Stepwise changes to a nanobody designed against an extradiol dioxygenase

Target, an extradiol dioxygenase from Gammaproteobacteria: MAICRVDTVSIPVSDQNQALQFYRDVLGFELIRDHAESQQTRWVQLVPKGAETTISLVKPFAGMEAGGIQGLVVQTYDIQSTHQELTGRGVALSEIITMMEGRFATFNDPDGNGWVLIESTGSMLA

Starting nanobody (VHH), numbered sequentially along the chain: EVQLVESGGGLVQAGGSLRLSCAASGFTVSGKNTYWYRQAPGKEREWVAAIYGKRYLLYADSVKGRFTISRDNSKNTVYLQMNSLKPEDTAVYYCNVKDVRFFKPKKEYWGQGTQVTVSS

Backbone model:
């Protein structure tokens, strides 16, 4: 059996409580797991409502730095409405940029991890 | 010279109030993410409050309703108003400012800390 999906993306954060409030309360992701496996290991896992691929808010592994990931991508069905909503909640979103393949905007989480918010408004020319 | 300097700590009775200040020099706090952290003896440093982006305020559950973070751009200063203080709030409080930018290394500044002691 082959690889069937991306299960989880690890997001390095400086403080899991701070990050949880951002991803859950500001971005609107659903919390699906928050429990300590040990006194040093806490699993904090979220997912956009209705999606399958999750994110995990992790303390940095060796060689990682909190806020050190760039180019994480999420999709919206309506970027204008989403941009307005998130900006109204205080997210520092870039302006919406229009490309042939669709529209996008960028933002960083509190630690500096970089996200791209995309809206695919056209089909790929195939 | 780039600095963050905290002040306003001290000894206070349980139920009392303190206002912490964090004055920045060498850079502006306007438009940057600003944070308060604290560290009690023998414990890991923990996040307390933040101003994320333009105006989104975030608070740790343990301080919600009691603490208020704010920023005065004209004085280049961040504040933490602490009300209804409890002995559990005893810690060294640190100011932190992060200038986060997409596809660029963040710039991060820390203060030296100010001691808050809450007696019963």
């Amino acid at each position: 059996m082959a690889i069937c999906r991306v299960d989880t993306v690890s997001i390095p954060v400086s403080d899991q409580n701070q990050a949880l409030q951002f991803y859950r309360d500001v971005l609107g992701f659903e919390l699906i797991r928050d429990h300590a496996e040990s006194q040093q290991t806490r699993w904090v896992q979220l997912v956009p409502k209705g999606a399958e691929t999750t994110i995990s808010l992790v303390k940095p592994f060796a060689g990682m730095e909190a806020g050190g990931i760039q180019g994480l991508v999420v999709q919206t069905y309506d970027i204008q409405s989403t941009h307005q909503e998130l900006t109204g909640r205080g997210v520092a979103l870039s302006e919406i940029i229009t490309m042939m393949e669709g529209r996008f905007a960028t933002f960083n989480d509190p630690d500096g991890n970089g996200w791209v918010l995309i809206e695919s408004t056209g089909s790929m020319l195939a | 010279e780039v600095q963050l300097v905290e002040s306003g700590g001290g000894l206070v009775q349980a139920g009392g109030s303190l206002r912490l200040s964090c004055a920045a020099s060498g850079f502006t706090v306007s438009g940057k993410n600003t944070y308060w952290y604290r560290q009690a003896p023998g414990k890991e440093r923990e996040w307390v409050a933040a101003i994320y982006g333009k105006r989104y305020l975030l608070y740790a559950d343990s301080v919600k309703g009691r603490f208020t973070i704010s920023r005065d751009n004209s004085k280049n200063t961040v504040y933490l108003q602490m009300n209804s203080l409890k002995p559990e709030d005893t810690a060294v409080y640190y100011c932190n400012v992060k200038d986060v930018r997409f596809f660029k290394p963040k710039k991060e500044y820390w203060g030296q800390g100010t001691q808050v002691t809450v007696s019963s």

The site comprised helical target residues (including Gln18, Gln21, Phe22, Val26 and Arg89), strand residues (including Thr106, Asn108 and Gly114 to Val116) and loops bearing Gln70, Gly90, Pro110 and Asp111. All structures and outcomes came from prediction, so real binding may differ. Each step changed the nanobody and was compared with the parent sequence, the best design up to that point.

1. Y56F+Y59F was predicted to bind worse. Both changes removed a tyrosine hydroxyl from CDR2. Neither this variant nor the starting nanobody could be placed reliably on the target, so no contacts explained the difference, and the starting sequence remained the parent.

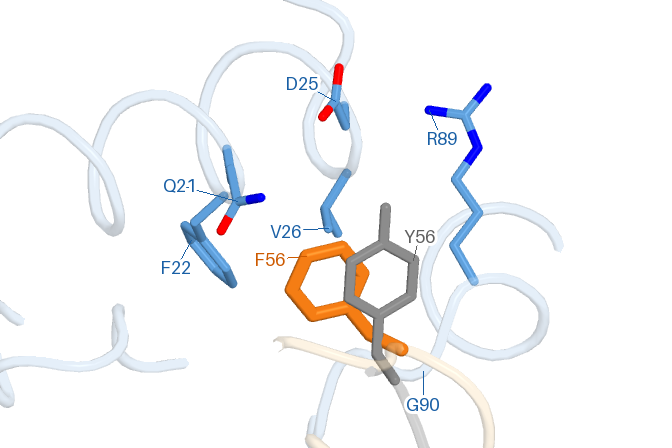
Y56F near target Phe22, Val26 and Arg89, with the old side chain gray, the new one orange and target residues blue. Dashes in these pictures mark polar contacts in a single prediction; only those that persist from model to model count as bonds in the text.

2. L58F was predicted to bind better and became the parent sequence. The nanobody now took a defined position, with Phe58 of CDR2 resting against target Gln21, Phe22 and Val26. The larger side chain probably covered this partly hydrophobic helical surface more fully than leucine could.

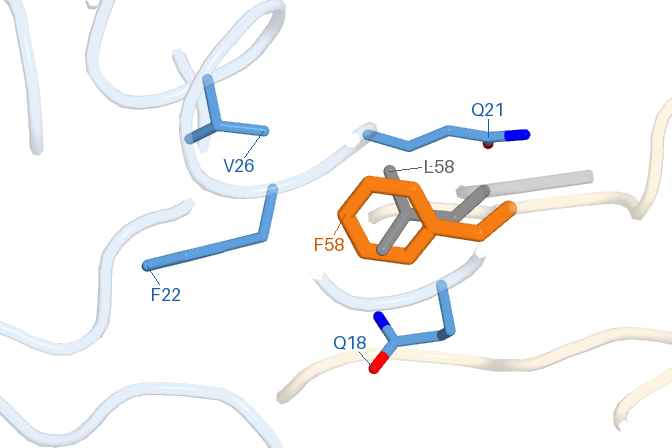
L58F with target Gln18, Gln21, Phe22 and Val26.

3. With Y52F+F103H, predicted binding was far worse, and the pair was discarded. Tyr52 of CDR2 had lain against target Phe22, Gly90, Val91 and Pro110 and hydrogen-bonded to the Asn108 backbone. Phe103 of CDR3 had covered target Gln70 and Gly71. The variant had no dependable placement. Loss of the tyrosine hydroxyl was a plausible cause, although the more polar histidine could also have contributed.

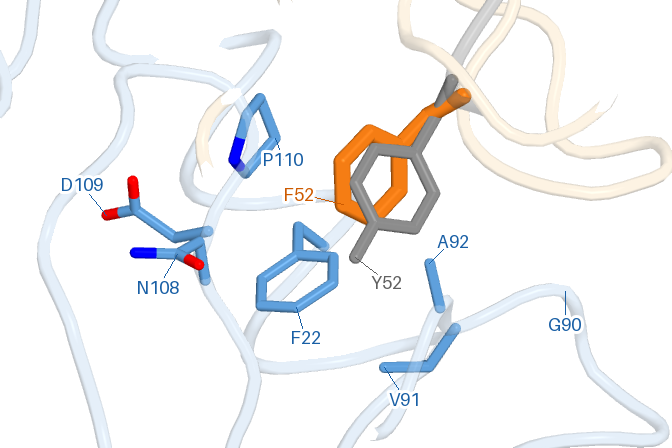
Y52F with target Phe22, Val91, Asn108 and Pro110.

4. V29I+F58M was predicted to bind better, and both changes were kept. Position 29 of CDR1 made no lasting target contact with either side chain. Met58 retained target Gln21 and Phe22 and exchanged Val26 for Gln18, while nanobody Phe102 lost its backbone hydrogen bond to target Asn108 and its contact with Trp115. Flexible methionine may have conformed well to the helix, but its effect was not separated from that of Ile29.

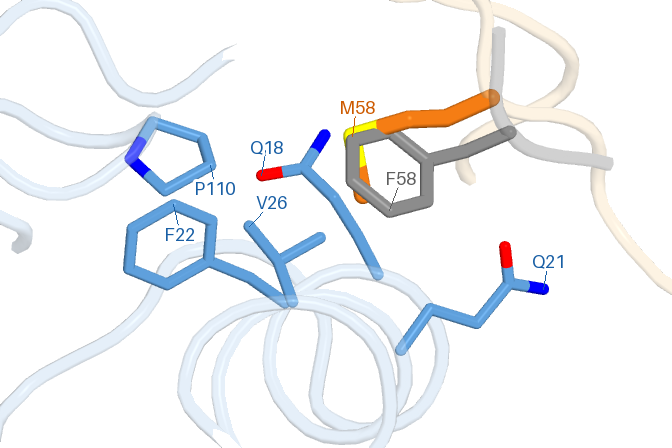
F58M with target Gln18, Gln21, Phe22 and Val26.

5. Y56K+F103W was predicted to bind about as well as the parent sequence, which was retained. Tyr56 had touched target Val26, Arg89 and Gly90, whereas Lys56 reached only Gly90. Trp103 kept contact with target Gln70 but lost Gly71 and the backbone hydrogen bond to Gln70. New hydrogen bonds from nanobody Tyr52, Phe102 and Lys106 may have offset these losses.

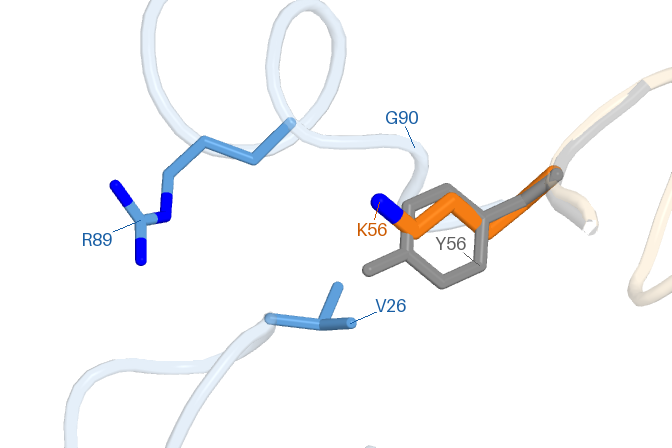
Y56K with target Val26, Arg89 and Gly90.

6. Y59D+F103H gave worse predicted binding and was dropped. Position 59 still hydrogen-bonded to target Gln21, and position 103 to Gln70, as both bonds used the nanobody backbone. His103, however, no longer lay against target Gln70 and Gly71. That lost packing or the new charge at 59 may have outweighed hydrogen bonds gained elsewhere. Because His103 allowed a defined complex here, suspicion in step 3 shifted toward Y52F.

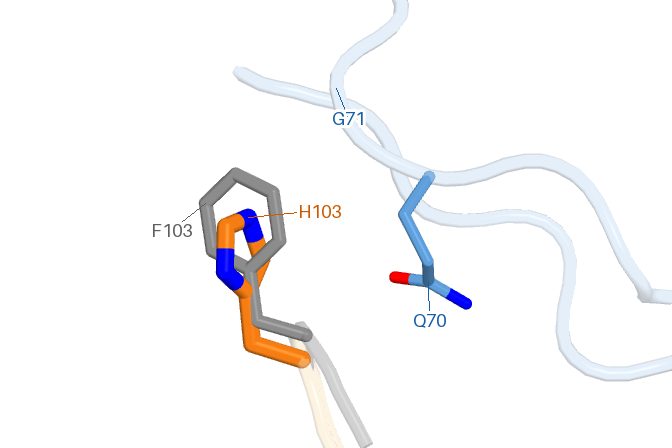
F103H with target Gln70 and Gly71.

7. M58I was predicted to bind far worse and was rejected. Met58 had fitted against target Gln18, Gln21 and Phe22, but with isoleucine the nanobody's position became uncertain. Hydrophobicity alone was evidently insufficient, and the shorter, branched side chain may have lacked the reach of methionine or phenylalanine.

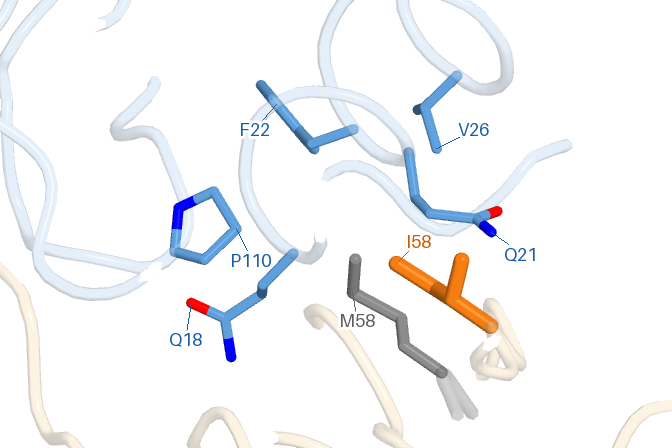
M58I with target Gln18, Gln21 and Phe22.

8. For M58L+E108D, the prediction was far worse binding, and the parent sequence stood. No reliable complex emerged. Nanobody Glu108, in CDR3, had sat close to the like charge of target Glu65, and aspartate preserved that charge. The return to leucine at 58 was the likelier cause given step 2, though it was not isolated here.

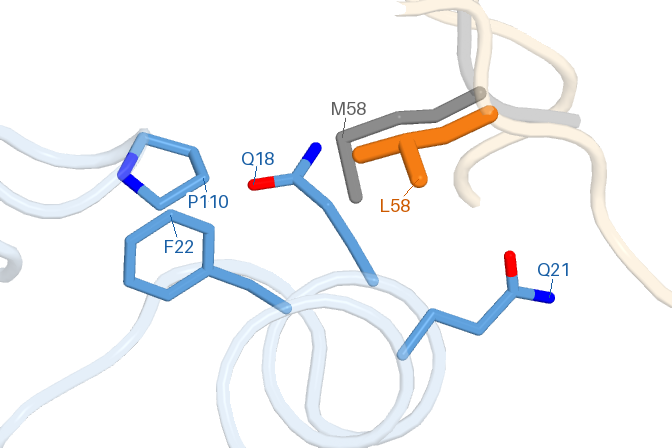
M58L with target Gln18, Gln21, Phe22 and Pro110.

9. M58L+F102P was predicted to bind far worse and was not kept. Phe102 of CDR3 had lain across target strand residues Thr106, Gly114 and Val116. Proline removed that ring and restricted the loop backbone, and the variant found no settled position. Since Leu58 had already accompanied such results, the cost of proline itself remained unknown.

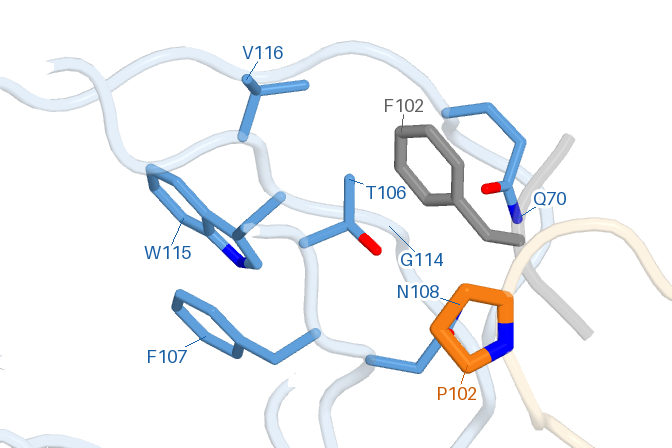
F102P, laid onto the earlier design's pose, with target Thr106, Gly114 and Val116.

10. Y35R left predicted binding essentially unchanged and was not adopted. Tyr35 of CDR1 had rested against target Gln18 and Pro110 and hydrogen-bonded to the Pro110 backbone. Arg35 kept that bond and replaced the packing with a hydrogen bond to Gln18 and a salt bridge to target Asp111. CDR3 contacts also shifted, and the polar gains apparently only balanced the losses.

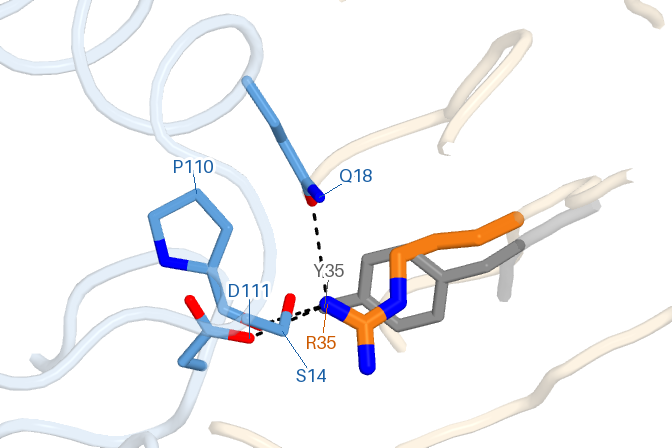
Y35R with target Gln18, Pro110 and Asp111.

11. R101L was predicted to bind worse, so the parent sequence was retained. Arg101 of CDR3 had only grazed target Gln70 and Asn108, and Leu101 grazed Asn108 alone. The contacts did not explain the decline, although this marginal position may have been too exposed to suit a hydrophobic side chain.

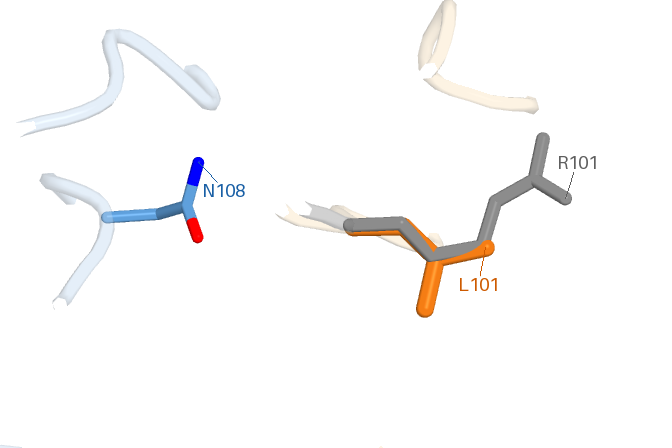
R101L with target Asn108.

12. Y52W+Y56F led to far worse predicted binding and was discarded. The variant could not be positioned with confidence. Tryptophan added bulk where Tyr52 had fitted among target Phe22, Val91 and Pro110, and like Phe52 it lacked the hydroxyl available to the Asn108 backbone. Phe56 kept a ring for target Val26, Arg89 and Gly90, making position 52 the more likely, though unproven, cause.

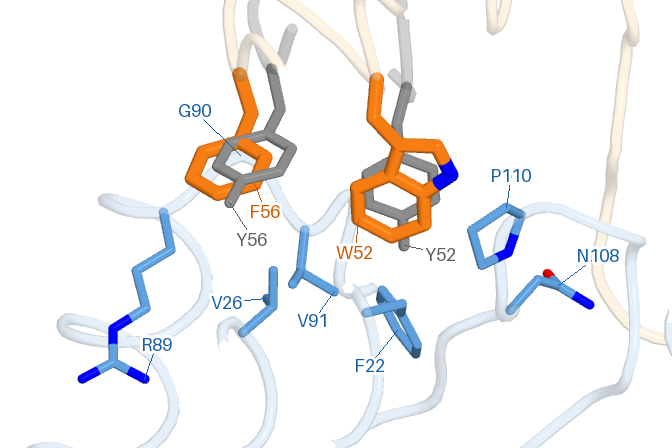
Y52W+Y56F with target Phe22, Val26, Arg89, Asn108 and Pro110.

13. V100A was predicted to bind much like the parent sequence and was not carried forward. Val100 of CDR3 had touched target Asn108 and Gly112, while Ala100 reached only Asn108. Elsewhere, nanobody Phe102 regained target Trp115 and Asn33 lost a hydrogen bond to the Pro110 backbone. Valine's extra methyl groups seemed to contribute little.

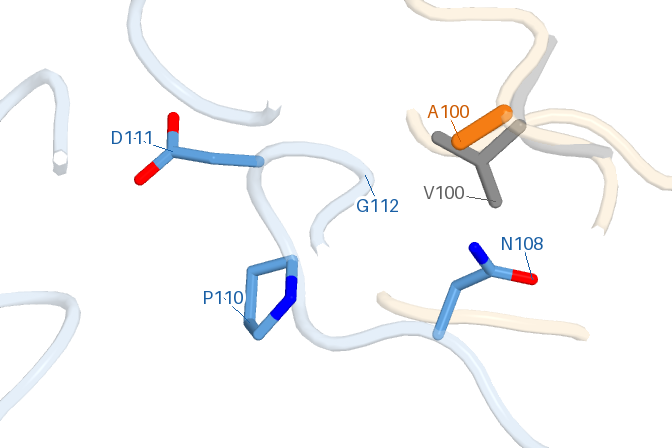
V100A with target Asn108, Pro110, Asp111 and Gly112.

14. K98H+F103Q was predicted to bind far worse and was rejected. Lys98 of CDR3 had lain against target Asp111, but the shorter, largely neutral His98 only brushed Pro110 and Asp111. Gln103 made only faint contact with target Gln70. In the framework, Tyr37 lost its hydrogen bond to target Ser14, and Glu44 its salt bridge to target Lys59. Either change could have loosened the interface.

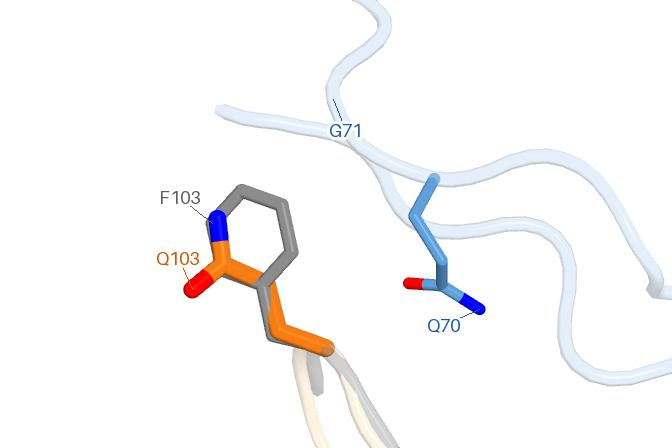
F103Q with target Gln70 and Gly71.

15. V100F+R101E was predicted to bind better and became the parent sequence. Phe100 spread across target Asn108, Pro110, Asp111 and Gly112, extending valine's footprint, while Glu101 made no persistent contact. Nanobody Met58 also reached target Pro110, although Tyr35 lost Gln18 and Phe103 lost its hydrogen bond to Gln70. The ring's broader coverage of this turn was a plausible explanation, but the charge reversal at 101 was not tested alone.

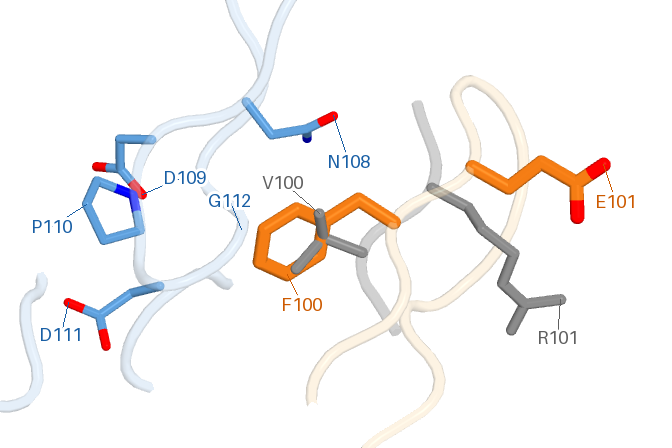
V100F+R101E with target Asn108, Pro110, Asp111 and Gly112.

16. With N33S+K54G, predicted binding was better, and both changes were kept. Neither position 33 of CDR1 nor position 54 of CDR2 held a stable target contact before or after. Nanobody Tyr35 nevertheless regained target Gln18, and Phe103 recovered its hydrogen bond and packing with Gln70. The smaller residues may have acted indirectly, by letting the loops settle.

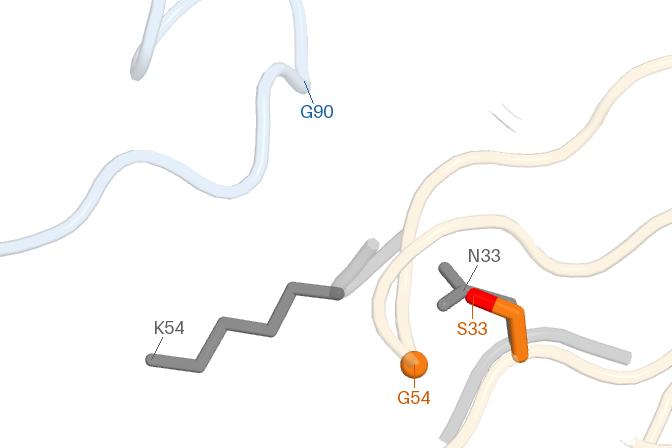
N33S+K54G with target Gly90.

The design from step 16 was the best overall. It carried V29I+N33S+K54G+L58M+V100F+R101E, had a confidently modelled interface and was predicted to bind far better than the starting nanobody.

Final sequence: EVQLVESGGGLVQAGGSLRLSCAASGFTISGKSTYWYRQAPGKEREWVAAIYGGRYLMYADSVKGRFTISRDNSKNTVYLQMNSLKPEDTAVYYCNVKDFEFFKPKKEYWGQGTQVTVSS

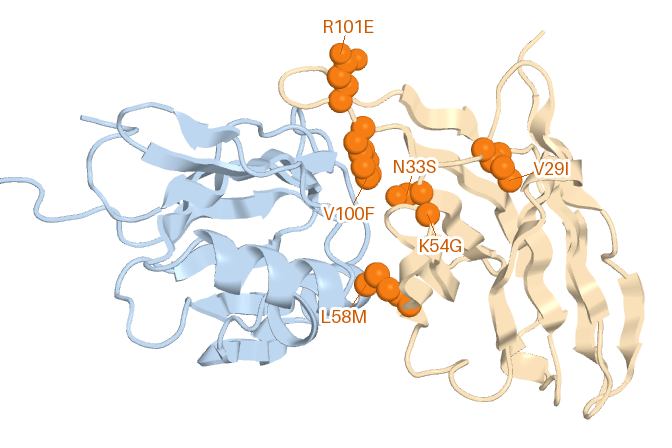
The final complex, with the target pale blue, the nanobody pale orange and side chains differing from the start as orange spheres.

Overall, the predictions favored hydrophobic and aromatic coverage of the target, supported by hydrogen bonds to its backbone. In CDR2, they favored methionine or phenylalanine at 58 against target Gln21 and Phe22, and tyrosine at 52 to lie against Pro110 and bond to Asn108. In CDR3, the best design placed Phe100 over the target's Asn108 to Gly112 turn, Phe102 on the neighboring strands, Phe103 on Gln70 and Gly71, and Lys98 beside Asp111. Nanobody Tyr35 and Tyr56 added contacts but could be replaced without clear predicted loss, while framework Tyr37 and Trp47, never varied, met the target between Ser14 and Gln21. The clearest choices to avoid were isoleucine or leucine at 58 and leucine at 101. Other rings at 52, histidine at 98, proline at 102 and polar side chains at 103 were also disfavored, though only in combination with other changes.